# Designing a nanobody against a BRCT domain

The target is a BRCT domain-containing protein from Candidatus Nealsonbacteria bacterium CG08_land_8_20_14_0_20_38_20.

Target sequence: MIRNLKKLGLRFKSERQIPKRTFLKGKTFVFTGELAFITRQEAETKVRKLGGHPSSSVSKRTDFVIAGKNPGSKYKKAQKLGVKIISEQEFLNMISKESTGLMPISK

Starting nanobody, numbered sequentially like the target: QVQLVESGGGLVQPGGSLRLSCAASRSITSDDLLGWYRQAPGKERESVASHLVNGYILYADSVKGRFTISRDNAKNTVYLQMNSLKPEDTAVYYCTTGRLYSPEVSWGQGTQVTVSS

In silico complex, binder last:
């Protein structure tokens, strides 16, 4: 199976493949605050591509709240309900490992 | 606290190019996330390009194919090469940095980019 490693100088060597289109299946994500490294829309798109569900509200069934800068009431609600809160950086690390698979784009 | 100093902004005609630089006051390593963020007058801030851990790079759809982020860890510097500039790219551009497992993000003071005929 030949992988396309390119060249474009940069390259997404890994395309590919999302071998785990279901990596986040059944998981619900809520974003709050300003994101510094990815747009909110793109972050939600990546969650959907991995089988997850971005939501606009926090409940006890929310799996992760992703907090950026100056998070608002959703952050406080997550604390009150005991929902797991992670940083934007942790979220990006989580999904970038799955996005690259074995195709290290250096990517 | 990390200090970030951007440079390279200016006035340029549509279709032109600029290269922004951002110098960091501490060592930049492969554990750092680096990014460029912009804010146009009256608009919300938006991420433009990011160089993440593991070598993963993200671009906003509005700049894909025109902008390139790169880094030189030996110089503690991140760059943004901006080609085929459009009036819509007019904004203050900020450099950002963070580390995995820290909620802290450092921001520079910004450099103005104006694309106007």
């Amino acid at each position: 199976m030949i992988r396309n490693l390119k060249k474009l100088g940069l390259r997404f060597k890994s395309e590919r493949q999302i071998p785990k289109r279901t990596f986040l299946k059944g998981k619900t994500f809520v974003f709050t605050g300003e994101l510094a490294f990815i747009t909110r829309q793109e972050a939600e798109t990546k969650v959907r591509k991995l089988g997850g569900h971005p939501s606009s509200s926090v409940s006890k069934r929310t799996d992760f709240v992703i907090a950026g800068k100056n998070p608002g009431s959703k952050y406080k609600k997550a604390q009150k309900l005991g929902v797991k809160i992670i940083s934007e950086q942790e979220f990006l690390n989580m999904i970038s490992k799955e996005s690259t698979g074995l195709m290290p784009i250096s990517k | 606290q990390v200090q970030l100093v951007e440079s390279g902004g200016g006035l340029v005609q549509p279709g032109g190019s600029l290269r922004l630089s951002c110098a960091a006051s501490r060592s930049i390593t492969s554990d750092d996330l680096l990014g460029w963020y912009r804010q146009a007058p009256g608009k919300e801030r938006e991420s433009v390009a990011s160089h993440l851990v593991n070598g993963y790079i993200l671009y906003a759809d509005s700049v894909k194919g025109r902008f390139t982020i790169s880094r030189d860890n030996a110089k503690n510097t991140v760059y943004l090469q901006m080609n085929s500039l459009k009036p819509e790219d007019t904004a203050v551009y900020y450099c950002t940095t963070g580390r995995l497992y820290s909620p802290e993000v450092s921001w520079g003071q910004g450099t103005q980019v104006t694309v106007s005929s």

All structures and binding effects here are computed, not measured.

## CDR1 and CDR3 around target F37 and Q89

Trial 1. The nanobody's G98, in CDR3, grazes target F37 and Q89. What happens to binding with G98P?

Prediction: It gets far weaker, and no reliable binding arrangement emerges. Proline may crowd the site or restrict a backbone that needs glycine's freedom. The starting design remains the template, the best design so far.

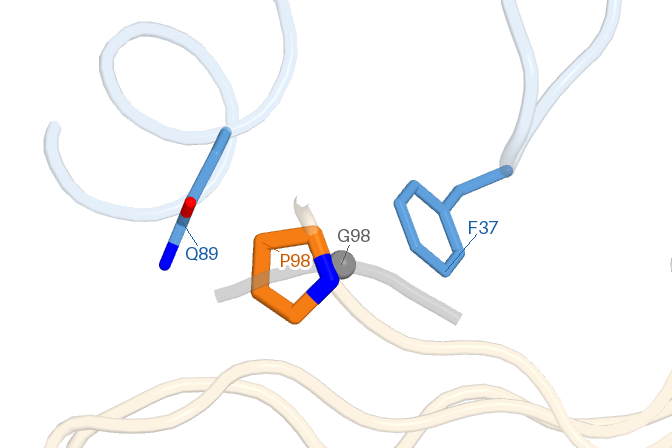
G98P beside target F37 and Q89, with the old side chain gray, the new one orange and target residues blue. Each close-up shows one of several predicted models, with close polar atoms joined by dashes; the description keeps to bonds found in a majority of the models.

Trial 2. L33 in CDR1 rests on target F37 and Q89, and G55 in CDR2 brushes target I105 and S106. In CDR3, T96 grazes target A36 and F37, and L100 meets target N93. What do L33P, G55D, T96I and L100I do to affinity?

Prediction: They raise it, and this becomes the template. P33 also reaches target L92, I96 packs against target F37, I100 keeps the N93 contact, and D55 has no steady partner. The nanobody shifts: its Y37 and N54 gain hydrogen bonds to the target's A36 backbone and S99, while its R45 and S47 lose a salt bridge and a hydrogen bond, respectively. Better nonpolar packing may help, but no single mutation can be credited.

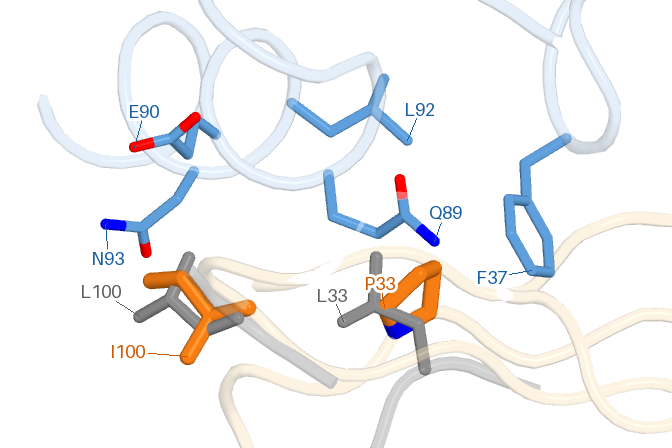
L33P and L100I with target F37, Q89, E90, L92 and N93.

Trial 3. Y101 in CDR3 leans on target E90. Would Y101W disrupt binding?

Prediction: No, binding looks undisturbed, and the template stays. W101 makes no steady contact and the nanobody's N54 loses its bond to target S99, so both interactions seem dispensable.

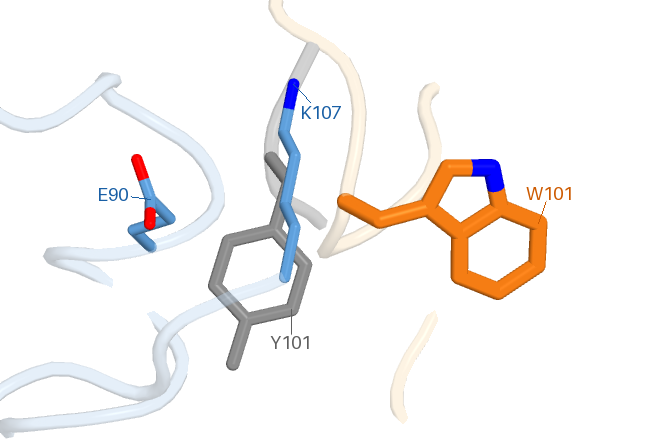
Y101W with target E90 and K107.

Trial 4. P33 nestles against target F37, Q89 and L92. Is P33W a keep, a cut or indifferent?

Prediction: Cut; binding worsens sharply, with no dependable placement on the target. Tryptophan is probably too bulky for the space proline fills.

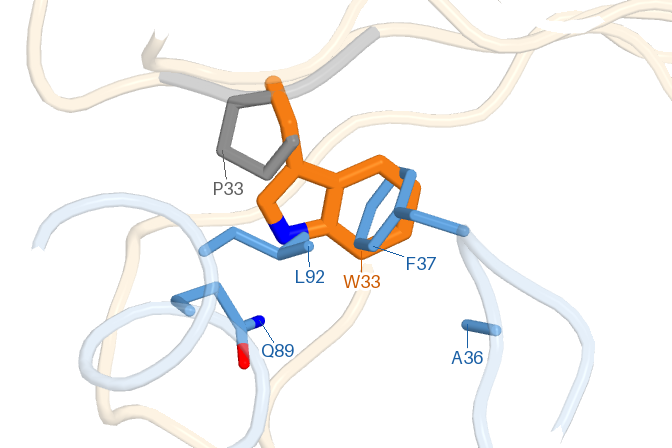
P33W laid onto the template's pose, with target A36, F37, Q89 and L92.

Trial 5. G98 lightly touches target F37 and Q89. What impact does G98N have on binding strength?

Prediction: It decreases, so glycine stays. N98 hydrogen-bonds to target Q89, but the nanobody shifts and its I100 loses target N93, among other contacts. Making room for a side chain seems to cost more than the bond repays.

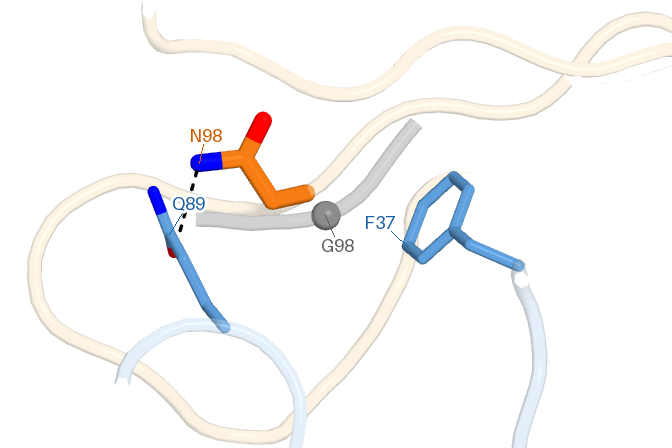
G98N with target F37 and Q89.

Trial 6. R99 in CDR3 only skims target Q89. What happens to binding with R99T?

Prediction: It improves, giving a new template. T99 is just as peripheral, but I100 gains packing against target Q89 and E90 as Y101 leaves E90, and N54 meets target S96. The shorter, uncharged residue may let CDR3 settle more closely.

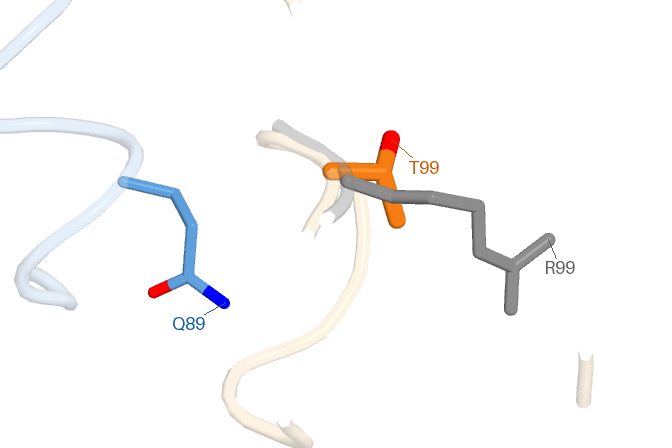
R99T with target Q89.

## CDR2 and the surface around target I38

Trial 7. In CDR2, L52 covers target F37, I38 and L92, and L58 meets target I38 and E42. G98 grazes target F37 and Q89, and the backbone of E104 in CDR3 bonds to that Q89. What do L52K, L58V, G98I and E104K do to affinity?

Prediction: They lower it greatly and are dropped. The complex cannot be modelled with confidence. A lysine charge in a nonpolar patch and added bulk at position 98 are both plausible causes.

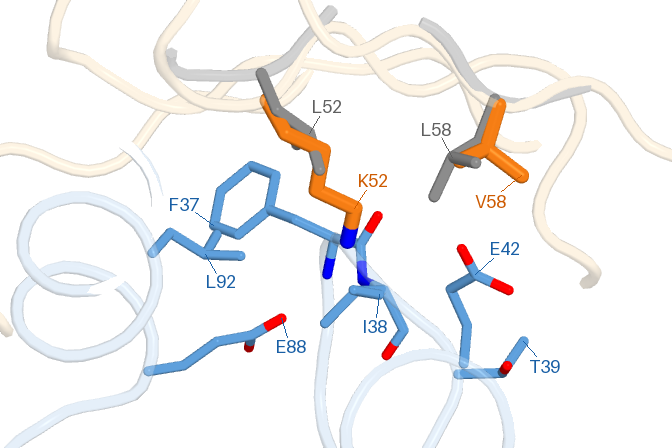
L52K and L58V laid onto the template's pose, with target F37, I38, E42 and L92 among those drawn.

Trial 8. G35 in CDR1 brushes target F37, and L52 covers target F37, I38 and L92. V53 in CDR2 meets target S96, and I96 lies against target A36 and F37. Would G35A, L52W, V53A and I96V disrupt binding?

Prediction: Yes, severely, so the template stays. No credible arrangement is found. Tryptophan may overfill the leucine's site while the smaller residues at 53 and 96 give up packing, though their effects cannot be separated.

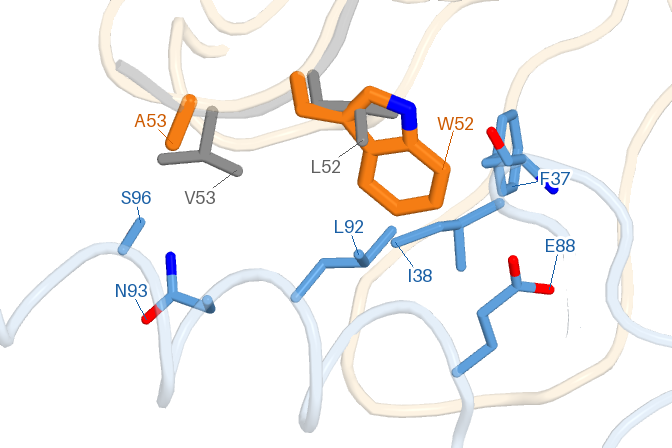
L52W and V53A laid onto the template's pose, with target F37, I38, L92 and S96 among those drawn.

## The central patch and its neighbors

Trial 9. G98 sits at the edge of contact with target F37 and Q89. Is G98S a keep, a cut or indifferent?

Prediction: Cut; binding worsens greatly. S98 touches both residues and hydrogen-bonds to Q89, but the nanobody's Y56 loses its bond to target E42, and its N54 and I100 lose packing. Even a small side chain appears to unsettle the fit, although size cannot explain why serine fares worse than asparagine.

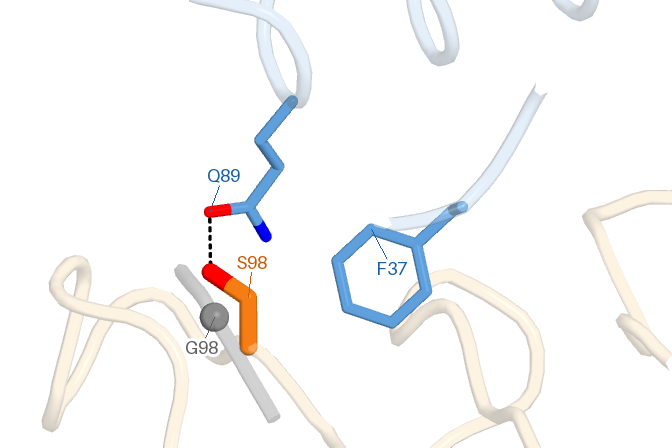
G98S with target F37 and Q89.

Trial 10. S50 in CDR2 bonds to the backbone of target F37, which T97 in CDR3 grazes. L58 meets target I38 and E42, and I100 spans target Q89, E90 and N93. What impact do S50V, L58D, T97L and I100Y have on binding strength?

Prediction: It falls steeply, with no trustworthy pose, and the set is discarded. Valine lacks serine's hydrogen-bonding hydroxyl, and aspartate would bring negative charge near target E42. Either could contribute.

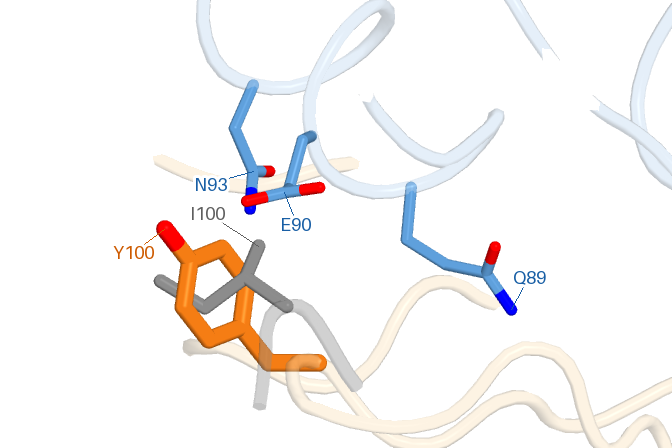
I100Y with target Q89, E90 and N93.

Trial 11. P33 contacts target F37, Q89 and L92, and I96 contacts target A36 and F37. T99 skims target Q89, and I100 spans target Q89, E90 and N93. What happens to binding with P33I, I96T, T99R and I100L?

Prediction: It gets far weaker, so the template holds. I33 misses target L92, T96 and R99 make only glancing contact, and L100 keeps just target N93. Thinner packing is a likely cause, and the set also reverses the favorable R99T.

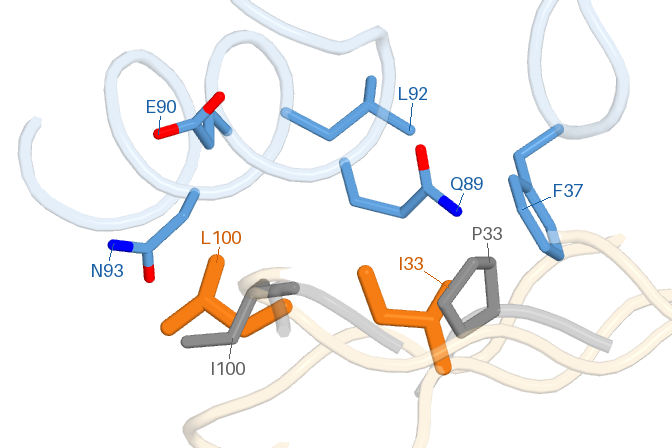
I100L and P33I with target F37, Q89, E90, L92 and N93.

Trial 12. P33 and I96 both press against target F37, which T97 and G98 only brush. What do P33L, I96D, T97V and G98L do to affinity?

Prediction: They lower it drastically, leaving the pose uncertain, and none is kept. Aspartate would put a charge against a nonpolar ring, and leucine fills position 98, where every replacement tried alone has lost ground.

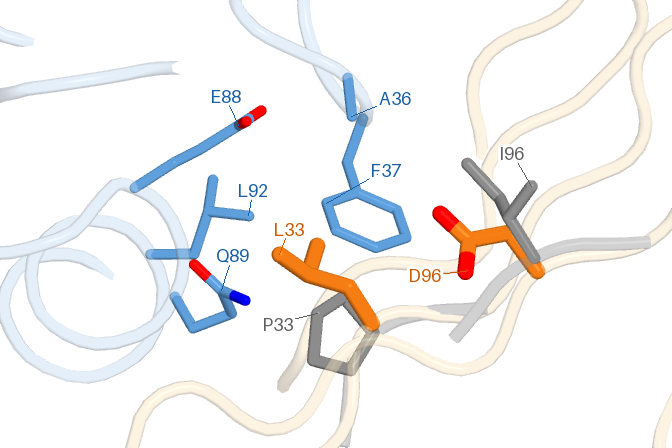
P33L and I96D laid onto the template's pose, with target A36, F37, E88, Q89 and L92.

## The polar rim

Trial 13. P33 rests on target F37, Q89 and L92, and L34 in CDR1 grazes that F37. Y56 in CDR2 bonds to target E42 and leans on target K46, while the backbone of S102 in CDR3 bonds to target Q89. Would P33G, L34F, Y56F and S102G disrupt binding?

Prediction: Yes, badly, and the template is unchanged. No convincing complex forms. Removing the proline ring and the tyrosine hydroxyl may both matter, but neither is tested alone.

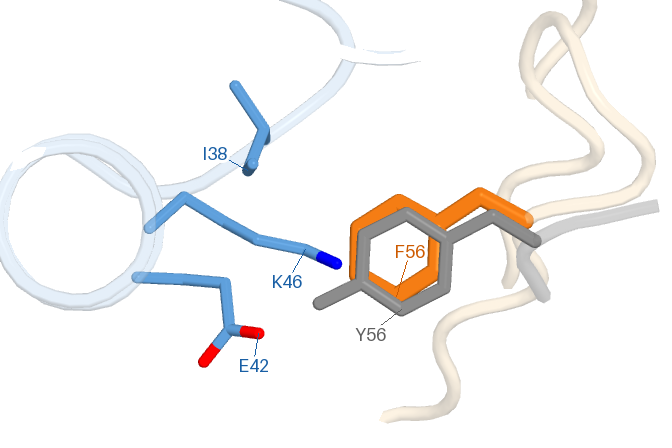
Y56F laid onto the template's pose, with target I38, E42 and K46.

Trial 14. D31 in CDR1 hydrogen-bonds to target N93, and V53 meets target S96. Are D31T and V53P a keep, a cut or indifferent?

Prediction: Keep; binding improves, and the pair joins the template. T31 trades the hydrogen bond for packing against target N93, and P53 contacts target L92. Proline may also steady CDR2, though either mutation could carry the gain.

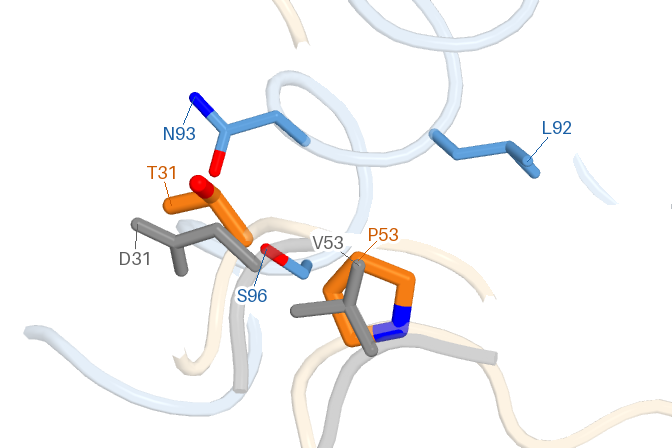
V53P and D31T with target L92, N93 and S96.

Trial 15. The backbone of S102 bonds to target Q89. What impact does S102G have on binding strength?

Prediction: It is essentially unaffected, and the template keeps serine. G102 loses the bond and merely brushes target S87 and Q89. That bond seems optional, so S102G alone is unlikely to explain trial 13.

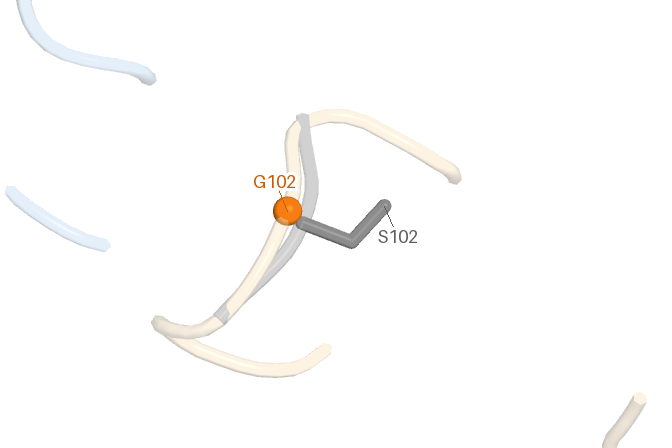
S102G, with no target residue close enough to be drawn.

Trial 16. L34 grazes target F37, and Y56 engages target E42 and K46. S102 bonds through its backbone to target Q89, and P103 in CDR3 skims target S87 and Q89. What happens to binding with L34D, Y56F, S102N and P103E?

Prediction: It gets far weaker, and the set is dropped. F56 cannot bond to target E42, N102 loses the bond to target Q89, and D34 and E103 remain marginal contacts. The missing hydroxyl is one suspect; another is aspartate at a position that probably faces the nanobody's core.

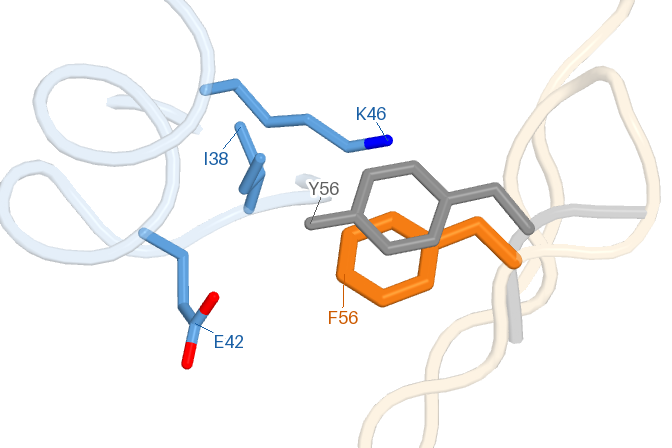
Y56F with target I38, E42 and K46.

## What this target wants

The best design comes from trial 14 and carries D31T, L33P, V53P, G55D, T96I, R99T and L100I. Its predicted binding is far better than the start's, with a confidently modelled interface.

Final sequence: QVQLVESGGGLVQPGGSLRLSCAASRSITSTDPLGWYRQAPGKERESVASHLPNDYILYADSVKGRFTISRDNAKNTVYLQMNSLKPEDTAVYYCITGTIYSPEVSWGQGTQVTVSS

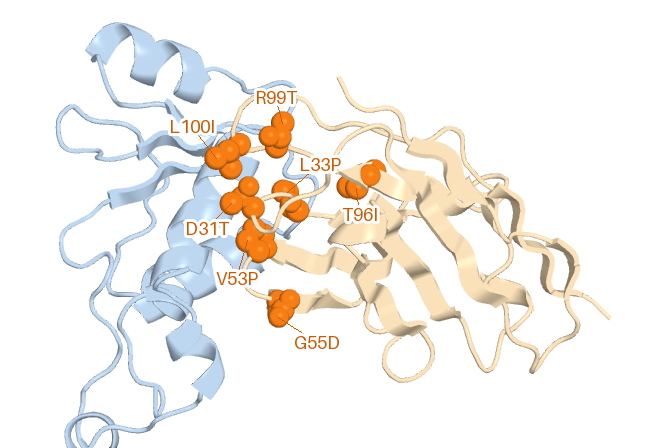
The final complex, with the target pale blue, the nanobody pale orange and side chains that differ from the start as orange spheres.

The predictions favor compact, nonpolar side chains over the target's A36, F37, I38 and L92, supplied by the nanobody's P33, L52, P53, L58, I96 and V105. Along the target's Q89, E90 and N93, they favor I100 with threonine rather than arginine at 99, and T31 also meets N93.

Around this packing, the nanobody's Y37 and S50 hydrogen-bond to the target backbone, Y56 to target E42, and the E104 backbone to target Q89. Many of these preferences rest on contacts or grouped mutations, so they are less certain than the single-mutation results.

The predictions argue most clearly against replacing the nanobody's G98 or putting tryptophan at 33, and more tentatively against charges at 52, 58 or 96 and against removing the Y56 hydroxyl. Positions 101 and 102 look more forgiving. A new hydrogen bond is a poor trade if it disturbs the surrounding fit.